Mutations in an antibody Fv against a metal-sensitive transcriptional regulator

The starting design is an antibody Fv that sits across the helices of a metal-sensitive transcriptional regulator from Candidatus Dojkabacteria. All structures and outcomes here are computed, not measured.

Target sequence: MPRKGPSTLQERLHRIEGQVRGVEKLLNNSESTEKISVQIQAIISSLESVKIEIIKKQLKEELNRSVESVESLIDKIK

Starting design: VH: EVQLVESGAEVVKPGASVKMSCKASGYTFTDYEYHWIKQTPGQGLEWIGAILPEYGYTSYTQKFKVKATLTSDKSSSTAYMQLSSLTSEDSAVYFCARGDFVVMGAMDYWGQGTSVTVSS VL: DIVMTQSPASLTVSLGQRATISCRASKSISISGVSFLHWYQQRPGQPPKLLIYLNSQLESGVPARFNGSGSGTDFTLNIHPVEEEDAATYYCQHDFLDPFTFGSGTKLEIK

Structure prediction before any mutation:
């Protein structure tokens, strides 16, 4: 079977899940508040990037459906 | 203590397949992501893809989606990469690397590299 | 794919001086004050070694003479003072989007 598993966005979410577990590791190792805060901010930024990409993907799909609807109407006129 | 040991050098013919291994020791194998990187003389580093053994999730650079297959074996703490339909362009050193999620998508530990030579 | 462009391709620096290596991304790899840019050192005959992650965070055991700076599309690795063991090729890498990509490398020679 060709490998076209989870979308790129799903793969990024899986990586972010690991990064959240990484924060627990830092806490368990009594790492500095500064290091933990940097890690948490990076996770927040990664989630913001995923959110933006989801919105972009949805907007592109909506635009494509609109184009197809217009093309269908034009075909009926002929 | 943390070690990633890759399988030995391969000399193979065009059209063949090769499967290389990356054995982890000194830590819990399934807590990490494993990346594969191609290095050719003079061309630097190319990311092939990664596998997360806990769930079997994989990702690939588009160029390598047909060429490479990433697998893992939890019981032996080993990640694998198979390269198919080899050509001379596949001659390179292939690294496996560990992604410790505390450094985000960086690769904090690397194997010694597996040399693949496709000839004659 | 995000293209990472490094400059210069090589440089020669005297002991104790400053080496400056540039990395430029084809699109921003920063969001909300976080830059998804990492630096590696590869000495001849060895695998790459992580130096800096998230642009400015030193990996454990990396001396403070290594410093990462920049944001958005433009990033710099500074090494000051340069020591003999720093002779190596340096790579930048992003993980902002898949696929991860590396810069073309910068070879640092001493003397």
């Amino acid at each position: 079977m060709p490998r076209k598993g989870p979308s790129t966005l799903q793969e990024r979410l899986h990586r972010i899940e690991g990064q959240v577990r990484g924060v627990e590791k830092l806490l368990n190792n009594s790492e500095s508040t500064e290091k933990i805060s940097v890690q948490i901010q990076a996770i927040i930024s990664s989630l913001e990037s995923v959110k933006i990409e989801i919105i972009k993907k949805q907007l592109k799909e909506e635009l494509n459906r609109s184009v197809e609807s217009v093309e269908s109407l034009i075909d009926k006129i002929k | 203590e943390v070690q990633l040991v890759e399988s030995g050098a391969e000399v193979v013919k065009p059209g063949a397949s090769v499967k290389m291994s990356c054995k982890a020791s000194g830590y819990t194998f399934t807590d990490y992501e494993y990346h594969w990187i191609k290095q050719t003389p003079g061309q630097g580093l190319e990311w092939i893809g990664a596998i997360l053994p806990e769930y079997g999730y994989t990702s690939y650079t588009q160029k390598f989606k047909v060429k490479a297959t990433l697998t893992s074996d939890k019981s032996s703490s080993t990640a694998y990469m198979q390269l198919s339909s080899l050509t001379s362009e596949d001659s390179a050193v292939y690294f496996c690397a560990r992604g410790d999620f505390v450094v985000m998508g960086a690769m904090d530990y690397w194997g010694q590299g597996t040399s693949v030579t496709v000839s004659s | 794919d995000i293209v990472m462009t490094q400059s210069p391709a090589s440089l020669t620096v005297s002991l104790g001086q400053r080496a400056t290596i540039s990395c430029r991304a084809s699109k921003s790899i920063s969001i909300s004050g976080v830059s998804f840019l990492h630096w590696y050192q590869q000495r001849p005959g060895q695998p790459p070694k992580l130096l800096i992650y998230l642009n400015s965070q030193l990996e454990s055991g990396v001396p403070a003479r290594f410093n990462g700076s920049g944001s958005g599309t433009d990033f710099t690795l500074n090494i000051h003072p340069v020591e003999e063991e720093d002779a190596a090729t340096y790579y930048c890498q992003h993980d902002f989007l898949d696929p991860f990509t590396f810069g073309s490398g910068t070879k640092l020679e001493i003397k």

Numbering is sequential along each chain, and antibody residues are labelled heavy or light. The heavy chain mainly covers the target from Glu11 to Leu26, while the light CDR-L1 and CDR-L2 loops lie along target Val38 to Ser49. Both chains reach target Arg15.

(1) The first variant is heavy E33G + heavy V102A + light F36S. Heavy Glu33 forms a salt bridge with target Arg15, heavy Val102 rests on target Gly22 and Leu26, and light Phe36 covers target Ser45 and Ser46. Together the mutations lower predicted affinity sharply, leaving no reliable pose. Losing a charge pair and an aromatic surface could be costly, but the effects cannot be separated.

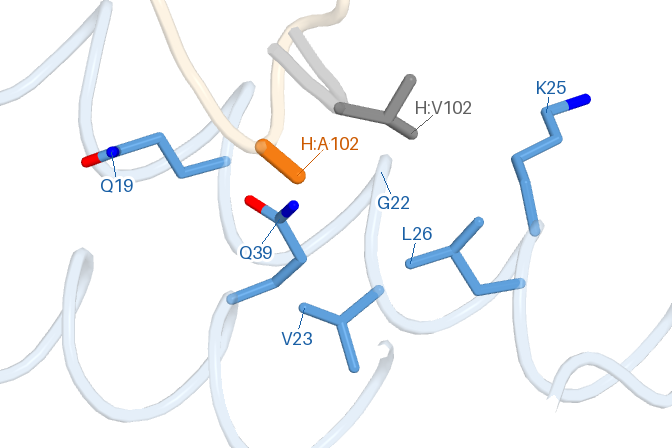
Heavy V102A near target Gly22, Lys25 and Leu26, with the old side chain gray, the new one orange and target residues blue. In every panel, a dashed line is a polar contact in that particular model; the text counts only contacts that most of the models share.

(2) Heavy G105R replaces a CDR-H3 glycine that only grazes target Gln19. The variant is predicted to engage the target far less strongly than the starting design, and its placement is uncertain. Arginine may crowd the loop or disturb a backbone shape that glycine permits.

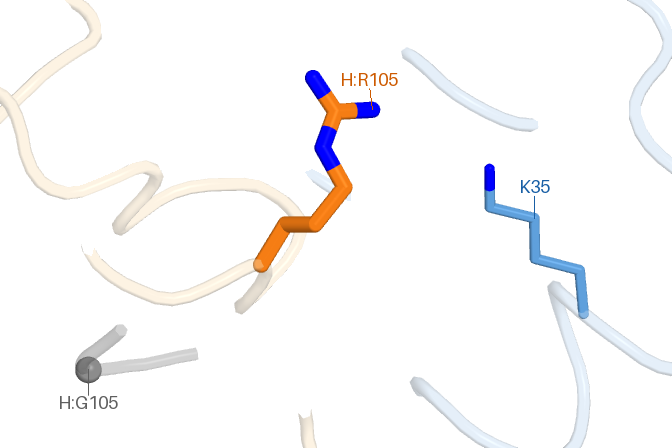
Heavy G105R laid onto the earlier pose, with target Lys35.

(3) Heavy S59F changes a CDR-H2 serine lying against target Glu11. It produces a large loss in predicted binding, with no dependable pose. A bulky nonpolar ring probably fits poorly beside this charged surface.

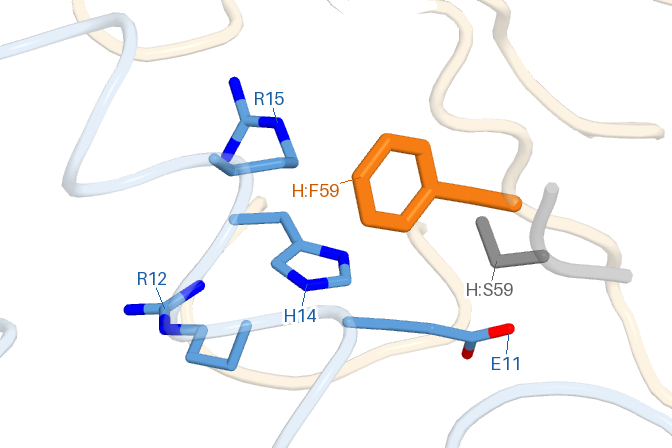
Heavy S59F with target Glu11, Arg12, His14 and Arg15.

(4) Light D98Q neutralizes a CDR-L3 aspartate that pairs with target Arg15 but also lies near the like-charged target Glu11. Modelled binding is greatly reduced, and the complex cannot be placed with confidence. The attraction to the arginine may outweigh the repulsion from the glutamate.

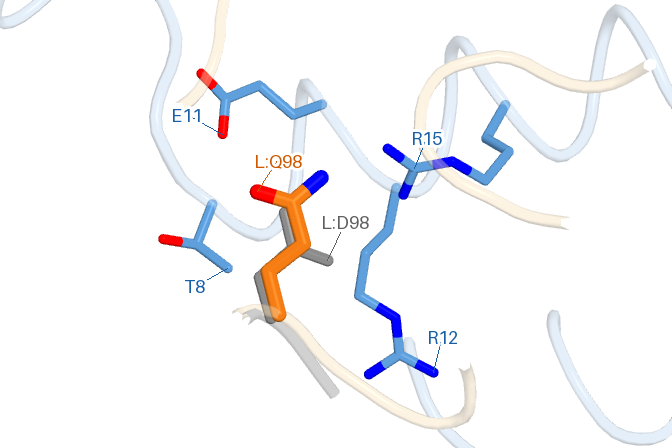
Light D98Q laid onto the earlier pose, with target Glu11, Arg12 and Arg15.

(5) The next variant is light V34L + F96Y + L97I. Light Val34 touches target Gln41, Ala42 and Ser45, light Phe96 makes a backbone hydrogen bond to target Arg12, and light Leu97 meets target Glu53. Although each mutation is conservative, predicted affinity falls steeply. No trustworthy pose emerges to show which is responsible.

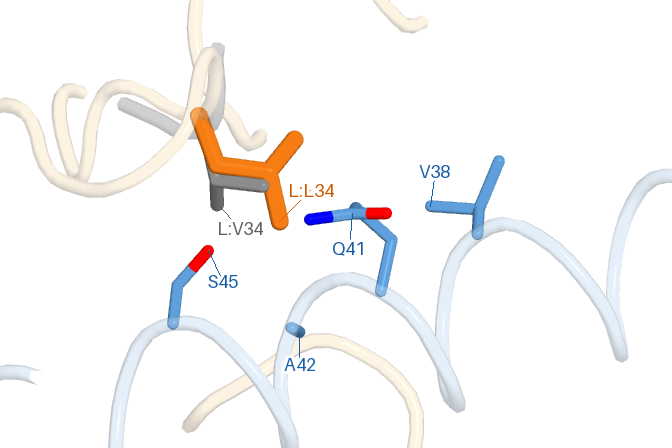
Light V34L with target Val38, Gln41, Ala42 and Ser45.

(6) Light V34Q puts a polar side chain at the CDR-L1 position facing target Gln41, Ala42 and Ser45. Predicted binding barely moves, and the starting design is retained. Glutamine touches the same residues, suggesting that this partly polar patch does not require a hydrophobic partner.

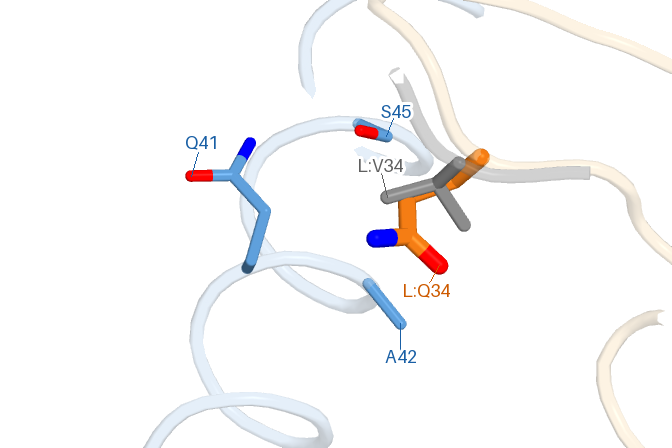
Light V34Q with target Gln41, Ala42 and Ser45.

(7) Light S32E replaces a CDR-L1 serine that hydrogen-bonds to target Glu48. The mutation lowers predicted affinity greatly and leaves the pose unresolved. Repulsion between the two glutamates is a likely cause.

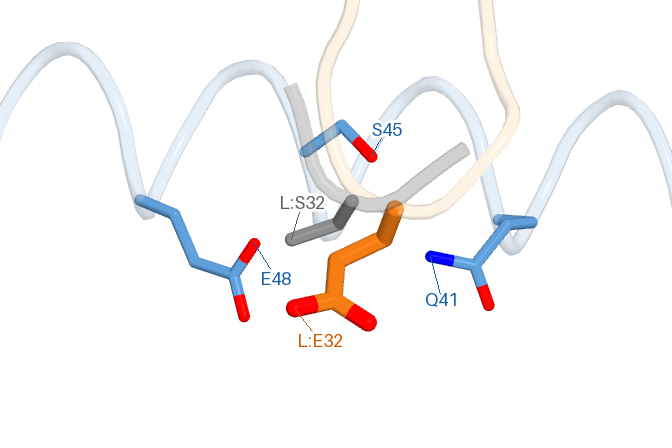
Light S32E laid onto the earlier pose, with target Gln41, Ser45 and Glu48.

(8) Light V34G removes the side chain lying against target Gln41, Ala42 and Ser45. This variant is predicted to bind much more weakly, without a reliable pose. Since glutamine is tolerated, the position seems to need a side chain to cover the helix or steady the loop.

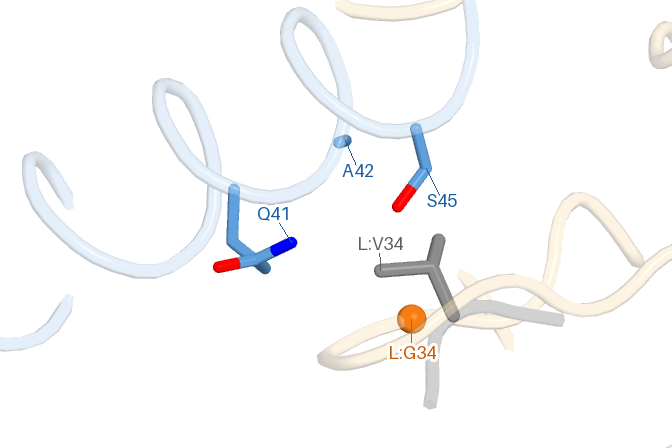
Light V34G laid onto the earlier pose, with target Gln41, Ala42 and Ser45.

(9) Heavy V102A, now alone, shortens the CDR-H3 residue resting on target Gly22 and Leu26. It produces a gain in predicted binding and becomes the best design so far. Alanine keeps the contact with target Leu26, and its backbone hydrogen-bonds to target Gln39, perhaps because the loop can settle closer. The loss in the first variant therefore probably involves its other mutations.

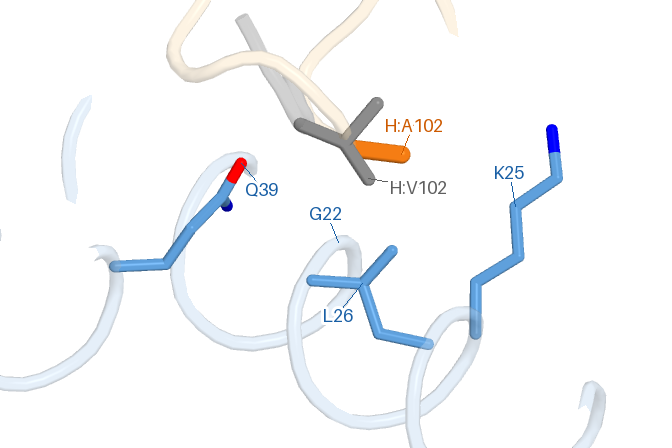
Heavy V102A with target Gly22, Lys25, Leu26 and Gln39.

(10) Heavy L52H + heavy M104W + light Y53K is added to the V102A design. Heavy Leu52 touches target His14, and the framework residue light Tyr53 brushes target Lys35 and Gln39. Heavy Met104 lies among target Gln19, Gln39, Ala42 and Ile43, with a backbone hydrogen bond to that Gln19. Predicted binding is greatly reduced, and no credible pose remains. Tryptophan may be too large, or the new lysine may repel target Lys35, but no mutation is isolated.

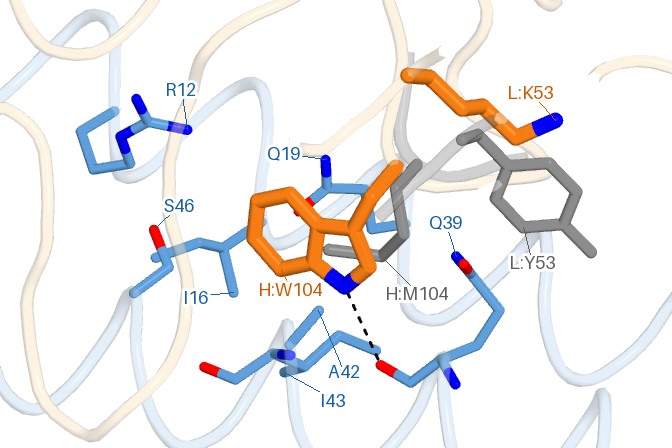
Heavy M104W and light Y53K with target residues including Gln19, Gln39, Ala42 and Ile43.

(11) Heavy Y57D replaces a CDR-H2 tyrosine that hydrogen-bonds to target Gln10 and lies against target Glu11 and His14. Predicted affinity rises, and the mutation is carried forward with V102A. Aspartate gives up the bond to target Gln10 and forms one with target His14. This short polar link apparently outweighs the like charge of target Glu11 nearby.

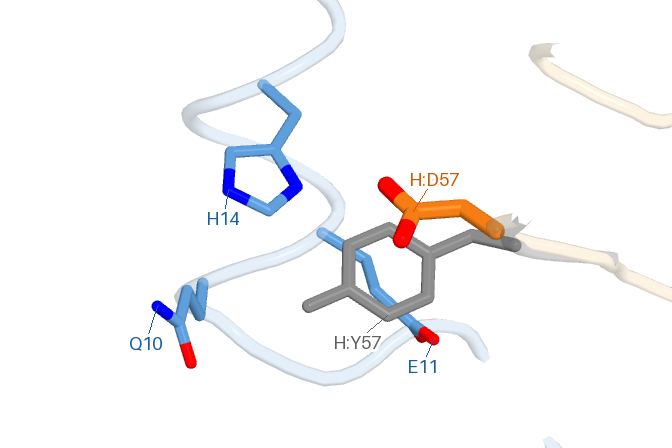
Heavy Y57D with target Gln10, Glu11 and His14.

(12) Heavy A102L enlarges the alanine that touches target Leu26 and bonds through its backbone to target Gln39. It pushes predicted binding far below that of the best design so far. The backbone bond survives, but leucine meets target Gly18 and Gly22 instead of Leu26. Heavy Tyr32, Glu33 and Leu52 lose contacts with target Lys25, Arg15 and His14, respectively, while the heavy framework gains some at target Lys4 and Gly5. Alanine outperforms both valine and leucine, suggesting that extra bulk displaces the antibody.

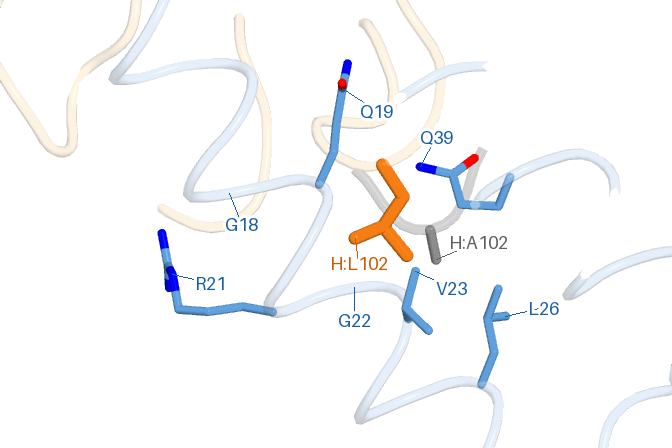
Heavy A102L with target Gly18, Gly22, Leu26 and Gln39.

(13) Light S32K places a positive charge where serine hydrogen-bonds to target Glu48. Predicted affinity is essentially unchanged, and serine stays. Lysine touches target Glu48 without forming a salt bridge, and light Phe36 loses contact with target Ser46. The site appears to reject a negative charge without rewarding a positive one.

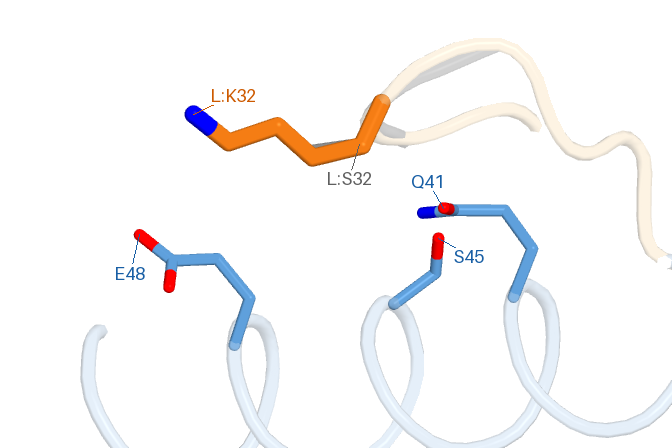
Light S32K with target Gln41, Ser45 and Glu48.

(14) This variant is heavy V103L + heavy M104N + light D98E. Heavy Val103 grazes target Gln39, and heavy Met104 contacts target Gln19, Gln39, Ala42 and Ile43. Light Asp98 by now touches target Pro6 and hydrogen-bonds to target Ser7. The variant is predicted to bind more strongly than the best design so far, and all three mutations are kept. Heavy Asn104 makes backbone hydrogen bonds with target Arg15, Gln19 and Gln39, plus a side-chain bond to the last. Heavy Leu103 only brushes the target, and light Glu98 keeps the bonds to target Ser7. Heavy Ala102 loses its bond to target Gln39, while heavy Tyr60 gains a backbone bond to target Gly5. The richer polar network may explain the gain, though no single mutation can be credited.

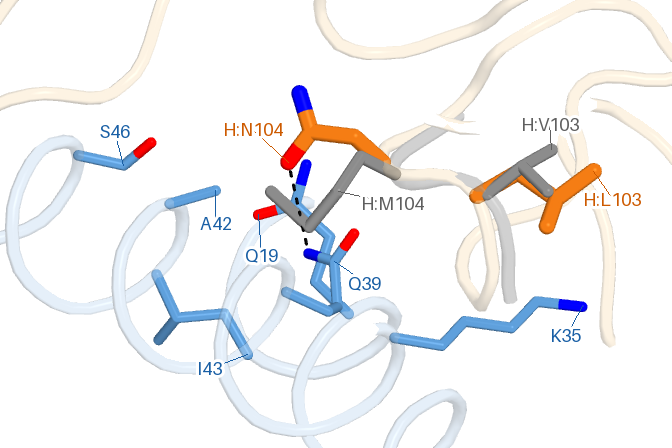
Heavy M104N and V103L with target Gln19, Lys35, Gln39, Ala42 and Ile43.

(15) Heavy N104D puts a charge on the residue bonded to target Arg15, Gln19 and Gln39. It produces a loss in predicted binding, so asparagine is retained. Aspartate still bonds to target Gln19 and, through the backbone, to target Gln39. The link to target Arg15 and the side-chain bond to Gln39 disappear, as does the bond from heavy Tyr60 to target Gly5. An amide, which can both donate and accept hydrogen bonds, probably suits this site better.

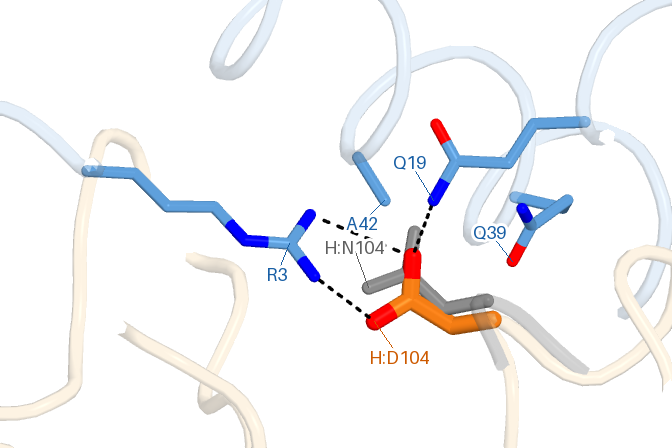
Heavy N104D with target Arg3, Gln19, Gln39 and Ala42.

(16) Light F100W enlarges the CDR-L3 ring lying against target Arg15. Modelled binding is about the same, and phenylalanine stays. Tryptophan also covers the arginine, while light Ile31 loses its backbone bond to target Ser45. Either ring seems sufficient.

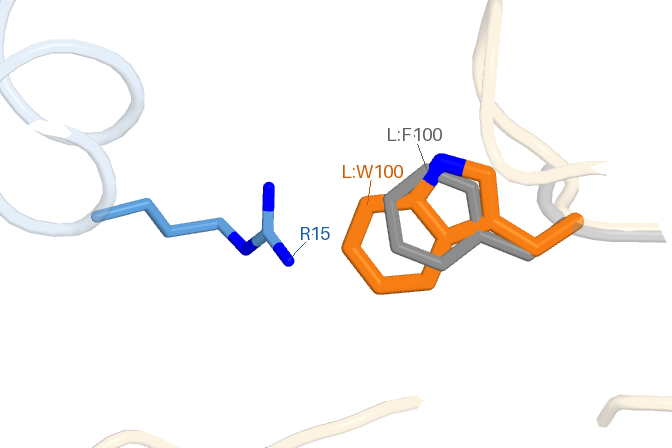
Light F100W with target Arg15.

The best design overall is variant 14, carrying heavy Y57D + V102A + V103L + M104N and light D98E. It is predicted to bind far better than the starting design, with a confidently modelled interface.

Final design: VH: EVQLVESGAEVVKPGASVKMSCKASGYTFTDYEYHWIKQTPGQGLEWIGAILPEYGDTSYTQKFKVKATLTSDKSSSTAYMQLSSLTSEDSAVYFCARGDFALNGAMDYWGQGTSVTVSS VL: DIVMTQSPASLTVSLGQRATISCRASKSISISGVSFLHWYQQRPGQPPKLLIYLNSQLESGVPARFNGSGSGTDFTLNIHPVEEEDAATYYCQHDFLEPFTFGSGTKLEIK

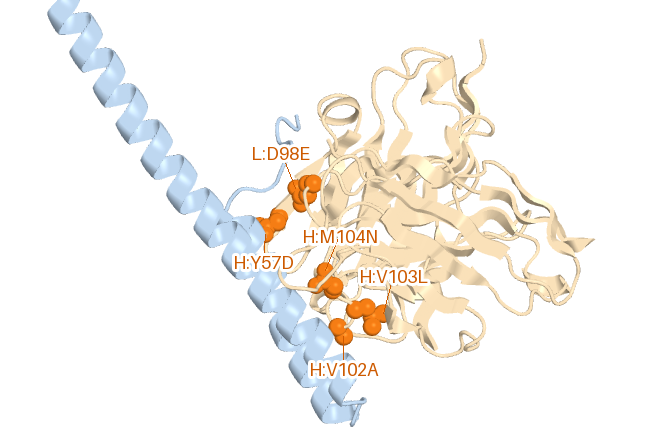
The final complex, with the target pale blue, the antibody pale orange and side chains that differ from the start as orange spheres.

The predictions favor surrounding target Arg15 with acidic and aromatic side chains, supplied here by heavy Glu33, light Asp95, heavy Phe101 and light Phe100. Heavy Glu54 pairs with target Arg21, and aspartate at heavy 57 is preferred to tyrosine beside target His14. In CDR-H3, the models favor a small residue at heavy 102, against target Gly22 and Leu26, and a neutral amide over an acid at heavy 104, near target Gln19 and Gln39. Light 34 needs a side chain, with valine or glutamine serving, and light 98 is acidic in every design retained. The predictions argue against bulk at heavy 59 or 102, arginine at heavy 105, glycine at light 34, and a negative charge at light 32 facing target Glu48.